Designing a helical minibinder for a cobalamin-binding protein

A helical protein surface that mixes greasy side chains with charged and polar ones poses an awkward chemical problem. A binder has to cover the hydrocarbon closely, yet any polar group it cuts off from water needs a new partner. The surface in this case belonged to a cobalamin-binding protein from Chloroflexota, and the binder was a 65-residue minibinder with two helices. All structures here were predicted, and every verdict on binding was computed from their interfaces rather than measured.

Target sequence: MIPTEIAQKLGSALTQGDKDAAVAATQEALAQGIAPVALVQEVIVPALTEVGRRFEDLDIFLPELMAAGEAGNACTDLIEQAILKSGSQMQAEGTVVIGTVKGDIHDIGKNIVASLLKAQGFKVIDLGKDVPAARFLEAAETSHADIIAASALMSITRAGARDVAILLHDRGVRNQFLYIVGGGSITQEYADEIAADGFSETGSGAVELAKSLMAKKRGA

Starting binder: NNLRRRMRKLFAIFLKLFERFEDLARRMRDDDDDDDEDELDRLGQALQNFVKIYSLAYRIYRARQ

Each round made one or more swaps in the template, meaning the best design up to that point. Swaps always refer to binder residues, and target residues are marked as such. The starting design, which served as the first template, could not be placed on the target with confidence.

Round 1 combined K52F and I60V in the second helix, and the design ranked lower. Neither it nor the template had a reliable docked structure, so contacts could not explain the drop. Both swaps were discarded.

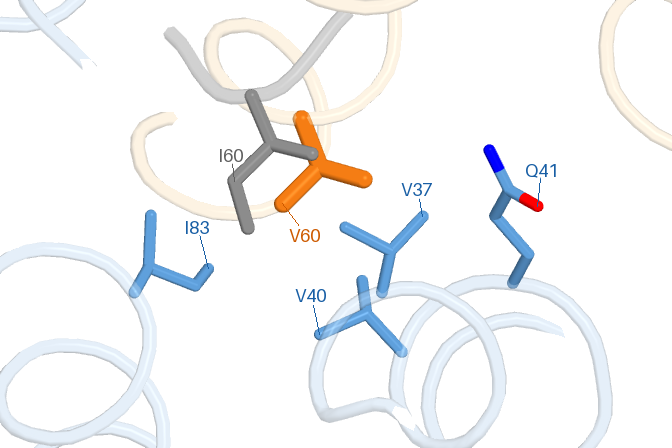
The I60V swap near target V37, V40, Q41 and I83, with the old side chain in gray, the new one in orange and target residues in blue. In every panel, a dashed line is a polar contact in that particular model; the description keeps to bonds found in a majority of the models.

Round 2 made R6M in the first helix, and computed binding stayed about level. The methionine lay against target P46, but the arginine had no trustworthy placement to compare it with. The starting design remained the template.

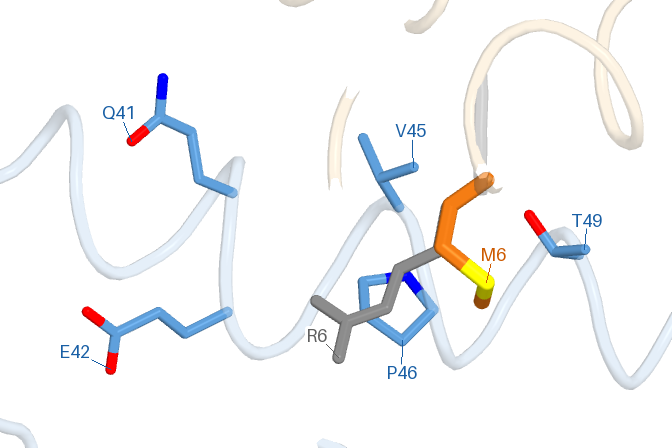
R6M beside target V45, P46 and T49.

Round 3 paired F21Y with N49D, and computed binding went up. The binder now had a defined position. In the first helix, Y21 rested on target I108. In the second, D49 sat against target G69 and N73, hydrogen bonding to N73 and to the backbone of target E70. A short side chain that accepts hydrogen bonds can help fix a helix in register, which may have happened here, although neither swap was tested alone. This design became the template.

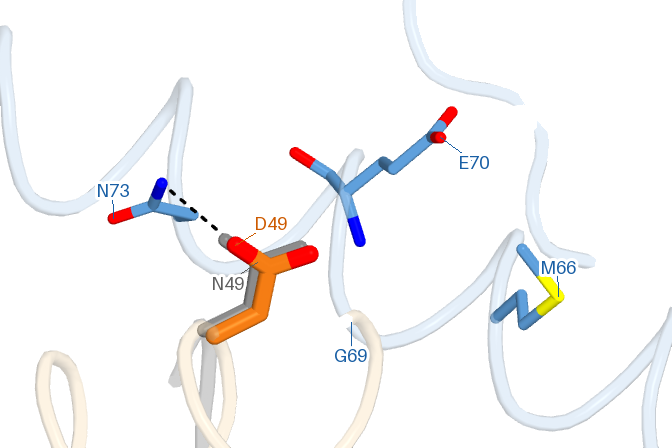
N49D among target M66, G69, E70 and N73.

Round 4 introduced L56Q and R64Q in the second helix, and the result ranked lower. Binder L56 had leaned on target T76 and E80, whereas the glutamine hydrogen bonded to target T76, D77 and E80. Position 64 traded a hydrogen bond with target Q41 for contact with target V37. Elsewhere, binder K52 gained a salt bridge to target D77, but the losses included binder S55's hydrogen bond to the target A119 backbone and binder R62's salt bridge to target E93. The new polar bonds may not have repaid those losses and the cost of shedding water. The template was unchanged.

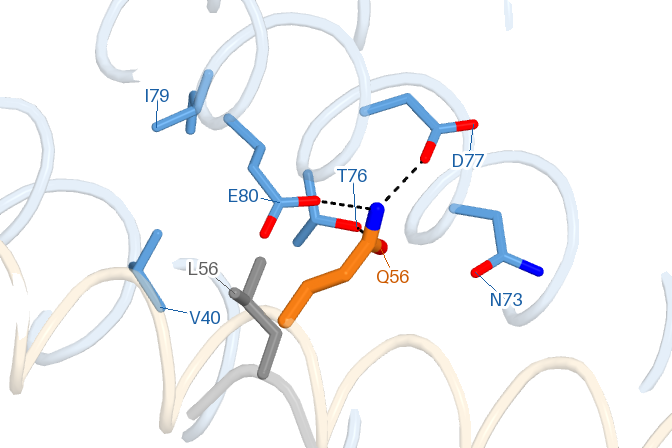
L56Q facing target T76, D77, I79 and E80.

In round 5, S55E and I60R sent computed binding sharply down. In the template's second helix, S55 had hydrogen bonded to the backbone of target S115 and A119, and I60 had nestled against target V37, V40 and I83. The variant could not be docked reliably and was dropped. Glutamate was plausibly too large for the serine's close approach, and arginine poorly suited to a nonpolar patch, but either could have caused the fall.

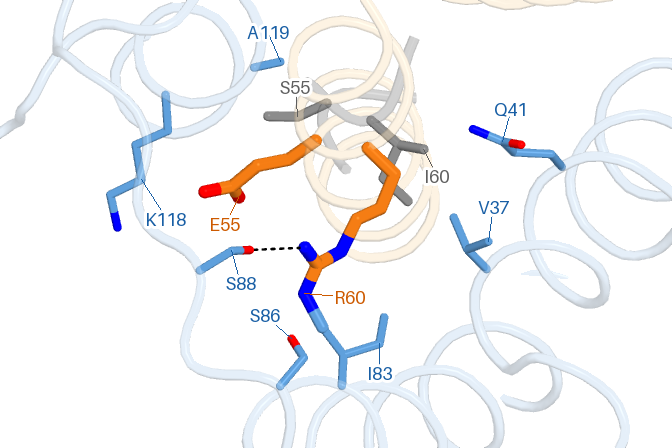
I60R and S55E, with target V37, Q41, I83, K118 and A119.

Round 6 tried L56G and R59Q, and the design ranked far lower. Binder L56 had covered target T76 and E80, while R59 had formed a salt bridge with that same E80 and lain along target M90, K118 and A119. No dependable placement survived. Glycine removes a packing side chain and tends to loosen a helix, and glutamine lacks the charge for a salt bridge, so both were reasonable suspects. Neither was kept.

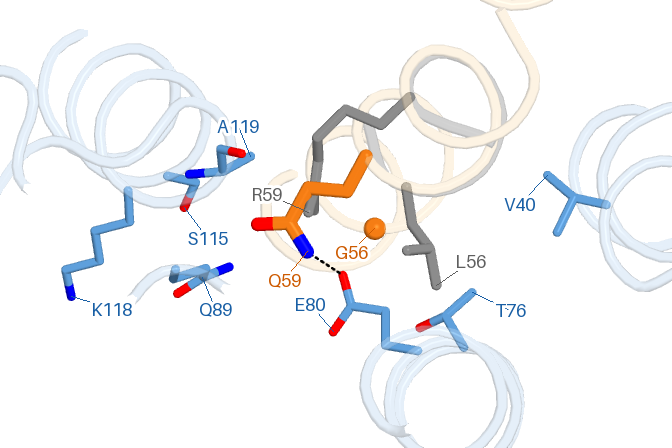
R59Q and L56G near target T76, E80, K118 and A119.

With L43I and R59Y in round 7, computed binding went down. Binder L43, early in the second helix, had touched target L62, but the variant's position on the target was uncertain. Losing the R59 charge was a possible cause shared with the previous round, though isoleucine's branching near the backbone might also have fitted poorly. The template stood.

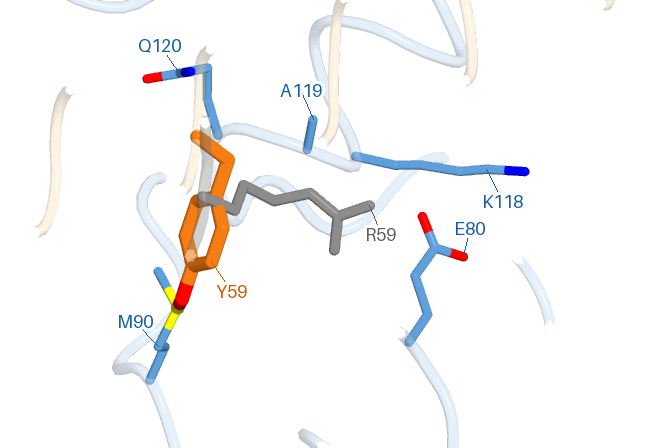
R59Y with target E80, M90, K118 and A119.

Round 8 made the single swap Y21R, which ranked lower. The tyrosine had rested on target I108, and with arginine the binder no longer settled convincingly anywhere. An aromatic ring probably covered that hydrocarbon better than a flexible, charged chain could. Tyrosine stayed.

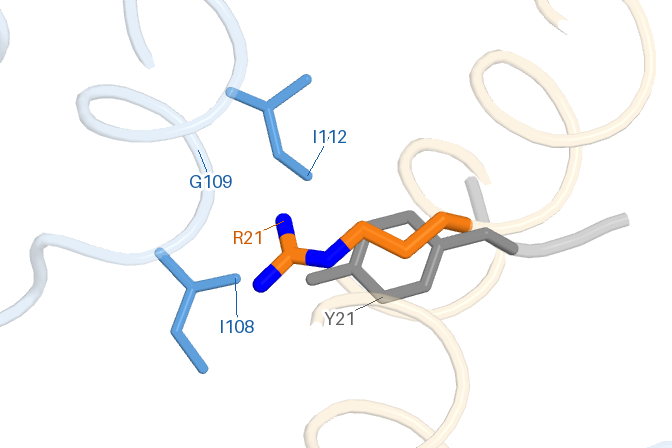
Y21R beside target I108, G109 and I112.

Round 9 tested I13N in the first helix, and computed binding fell. Isoleucine had pressed against target T49 and G52, while asparagine only grazed those residues and target R53. Binder R64 also lost its hydrogen bond to target Q41. A glycine leaves room on a helix surface, and the bulkier, nonpolar isoleucine seemed better able to fill it. The swap was rejected.

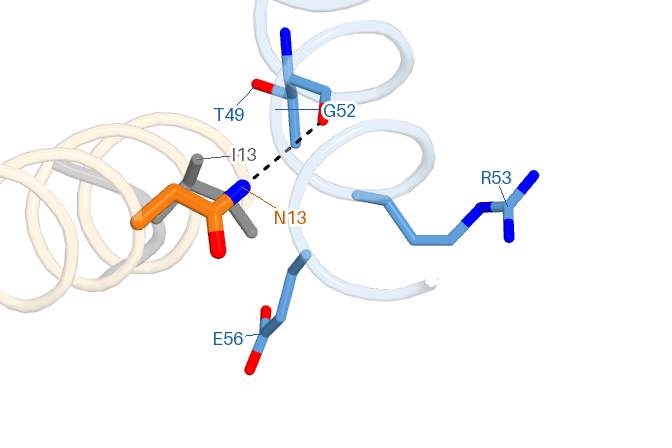
I13N opposite target T49, G52 and R53.

Round 10 combined L43E and I60V, and the design ranked below the template. Binder E43 still met target L62, now setting a charge beside hydrocarbon. Binder V60 touched target V37 and Q41, but no longer V40 or I83. Binder F11, F14 and F18 found new contacts around target L116 and Q120, while contacts with target I108 and I112 were among those lost. The mismatch at position 43 was a plausible cause, though this round did not isolate it. Neither swap was carried forward.

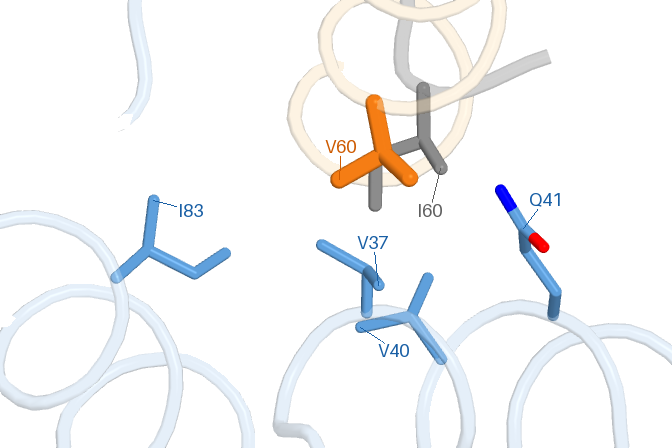
I60V with target V37, V40, Q41 and I83.

Round 11 placed L3Y near the start of the first helix, and the design ranked higher. Leucine had reached only target Q41, whereas tyrosine kept that contact and extended to target V45. Because this swap came alone, it earned the credit, probably through the larger ring covering more nonpolar surface. Y3 entered the template.

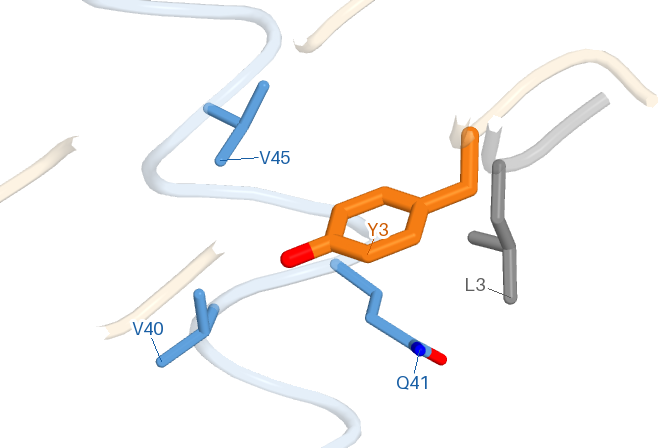
L3Y near target V40, Q41 and V45.

Round 12 brought K9V and L10I, and computed binding rose. Both sat in the first helix. V9 met target T49 as the lysine had, while I10 kept the leucine's contact with target L48 and added target V45. Nearby, binder R6 settled onto target V45 and T49 and gained a backbone hydrogen bond with T49. In exchange, binder L17 left target F55, binder F50 left target L48, and binder D49 lost its bond to the target E70 backbone. Closer seating of the first helix apparently outweighed these losses. The pair was kept, with neither swap's share known.

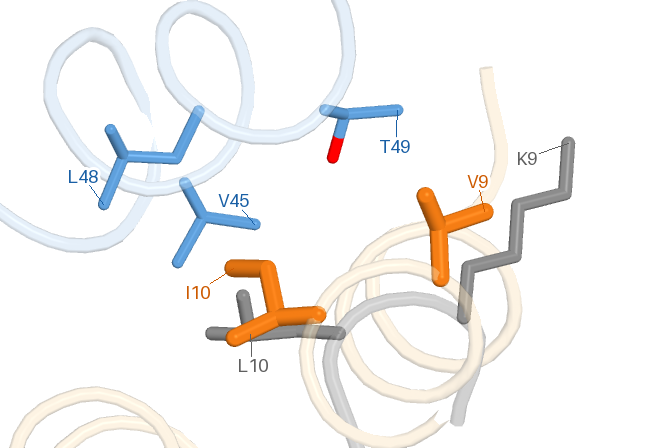
L10I and K9V against target V45, L48 and T49.

Round 13 made F18Y, V51I and R64Q together, and the result ranked higher. Binder Y18 lay on target I112, as the phenylalanine had. I51 kept the valine's contacts with target S115 and L116 but gave up I112. Q64 hydrogen bonded to target Q41, which the arginine by then only brushed, and binder R62 lost contact with target Q120. The new hydrogen bond may have helped, but R64Q had also been part of the lower-ranked round 4 design, where that bond was absent, so it could not be called helpful in general. All three swaps joined the template.

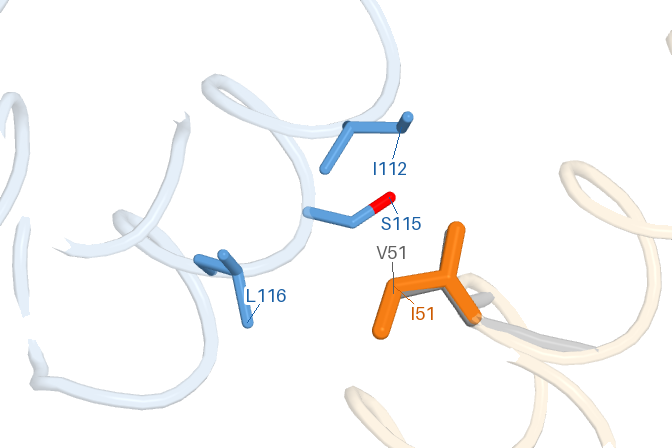
V51I beside target I112, S115 and L116.

In round 14, I10Q and E39F took computed binding steeply down. Binder I10 had rested on target V45 and L48, while the glutamine met target T49 instead. F39, in the second helix, made fuller contact with target L62 than the glutamate had. The whole binder shifted, and despite some new contacts elsewhere, its R6 came away from target V45 and P46 and lost the backbone hydrogen bond with target T49. A polar residue facing an aliphatic patch may have unseated the first helix, though the added ring could also have driven the movement. Both swaps were dropped.

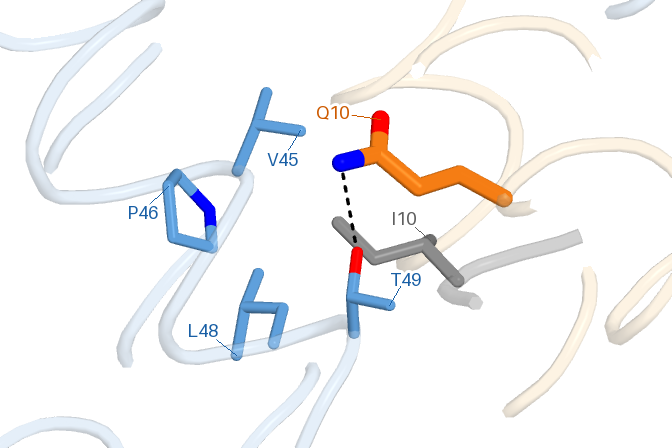
I10Q among target V45, P46, L48 and T49.

Round 15 applied R6M to the current template, and the ranking scarcely moved. Methionine matched the arginine's contacts with target V45, P46 and T49, including the backbone hydrogen bond. As round 2 had hinted, the charge seemed dispensable here, since both residues offer a long packing chain and the same backbone. The template retained arginine.

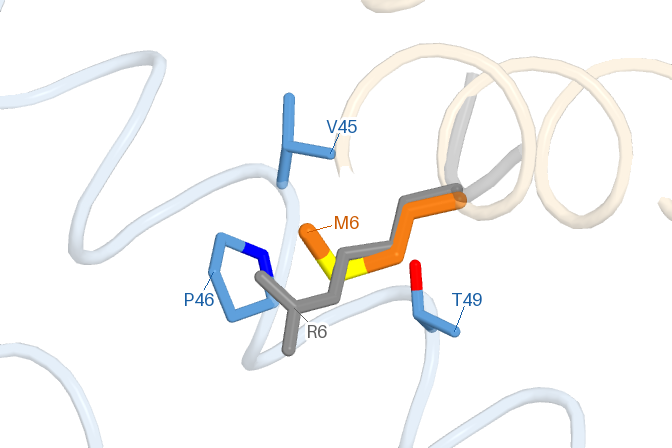
R6M alongside target V45, P46 and T49.

Round 16 tested I60V alone, and computed binding was essentially unchanged. Both side chains touched target V37, V40 and Q41, and binder L56 picked up contacts with target I79 and E80. This tolerance suggested that K52F and L43E were the likelier culprits in rounds 1 and 10, although those rounds used different templates. Isoleucine remained.

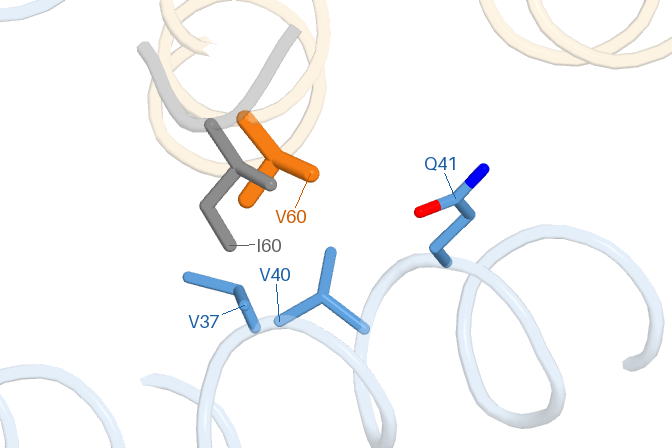
I60V facing target V37, V40 and Q41.

Round 17 paired R42D with I60L, and the design ranked lower. Binder position 42 touched target M66 before and after, while L60 kept target V37 and V40 and exchanged Q41 for I83. Binder R6 lost contact with target V45, and binder L43 with target M66. Those losses may have mattered, but the contacts did not show which swap was responsible. Neither was adopted.

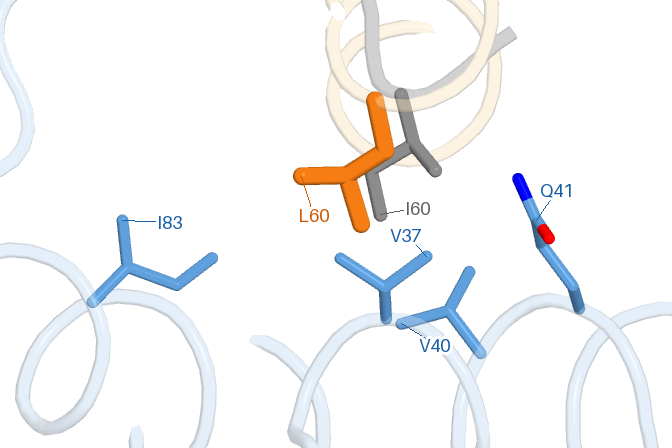
I60L with target V37, V40, Q41 and I83.

The best design overall was the template from round 13, carrying L3Y, K9V, L10I, F18Y, F21Y, N49D, V51I and R64Q. It ranked far higher than the start, and its interface was predicted with confidence.

Final binder: NNYRRRMRVIFAIFLKLYERYEDLARRMRDDDDDDDEDELDRLGQALQDFIKIYSLAYRIYRAQQ

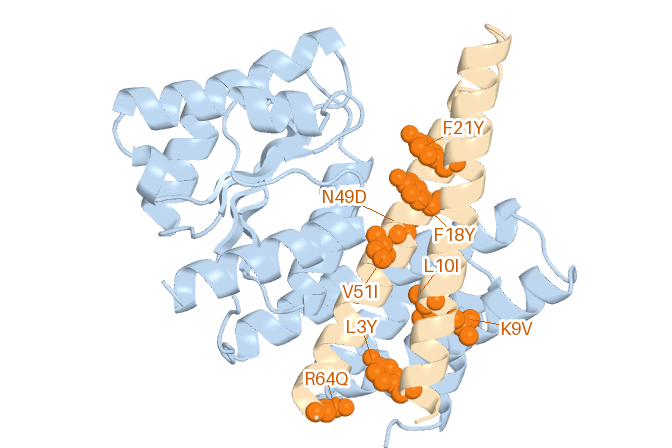
The final complex, with the target in pale blue, the binder in pale orange and the side chains that differ from the start as orange spheres.

Against this target, the predictions favored a first helix with a largely nonpolar face. That meant tyrosine at binder position 3 reaching target V45, branched aliphatic residues at 9, 10 and 13 along target V45 to G52, and aromatic rings at 14, 18 and 21 over target I112 and I108. Position 6 accepted either arginine or methionine.

On the second helix, they favored hydrophobic packing interleaved with well-placed polar groups. Binder L43 covered target L62 and M66, I51 met target L116, L56 met target T76, and isoleucine or valine at 60 served for target V37 and V40. Short polar residues suited the close approaches, with binder D49 bonding to target N73 and binder S55 to the backbone of target S115 and A119, while binder Q64 reached target Q41. Positive charges at binder 52 and 59 paired with target D77 and E80.

The predictions argued against replacing the packing residues at binder positions 10, 13, 21, 43, 56 and 60 with charged or strongly polar ones, and against glycine at 56, a large acid at 55 or loss of the charge at 59. The evidence was most direct at positions 3, 6, 13 and 21 and for valine at 60, where swaps were tested singly. The other preferences were inferred from combined swaps and modelled contacts.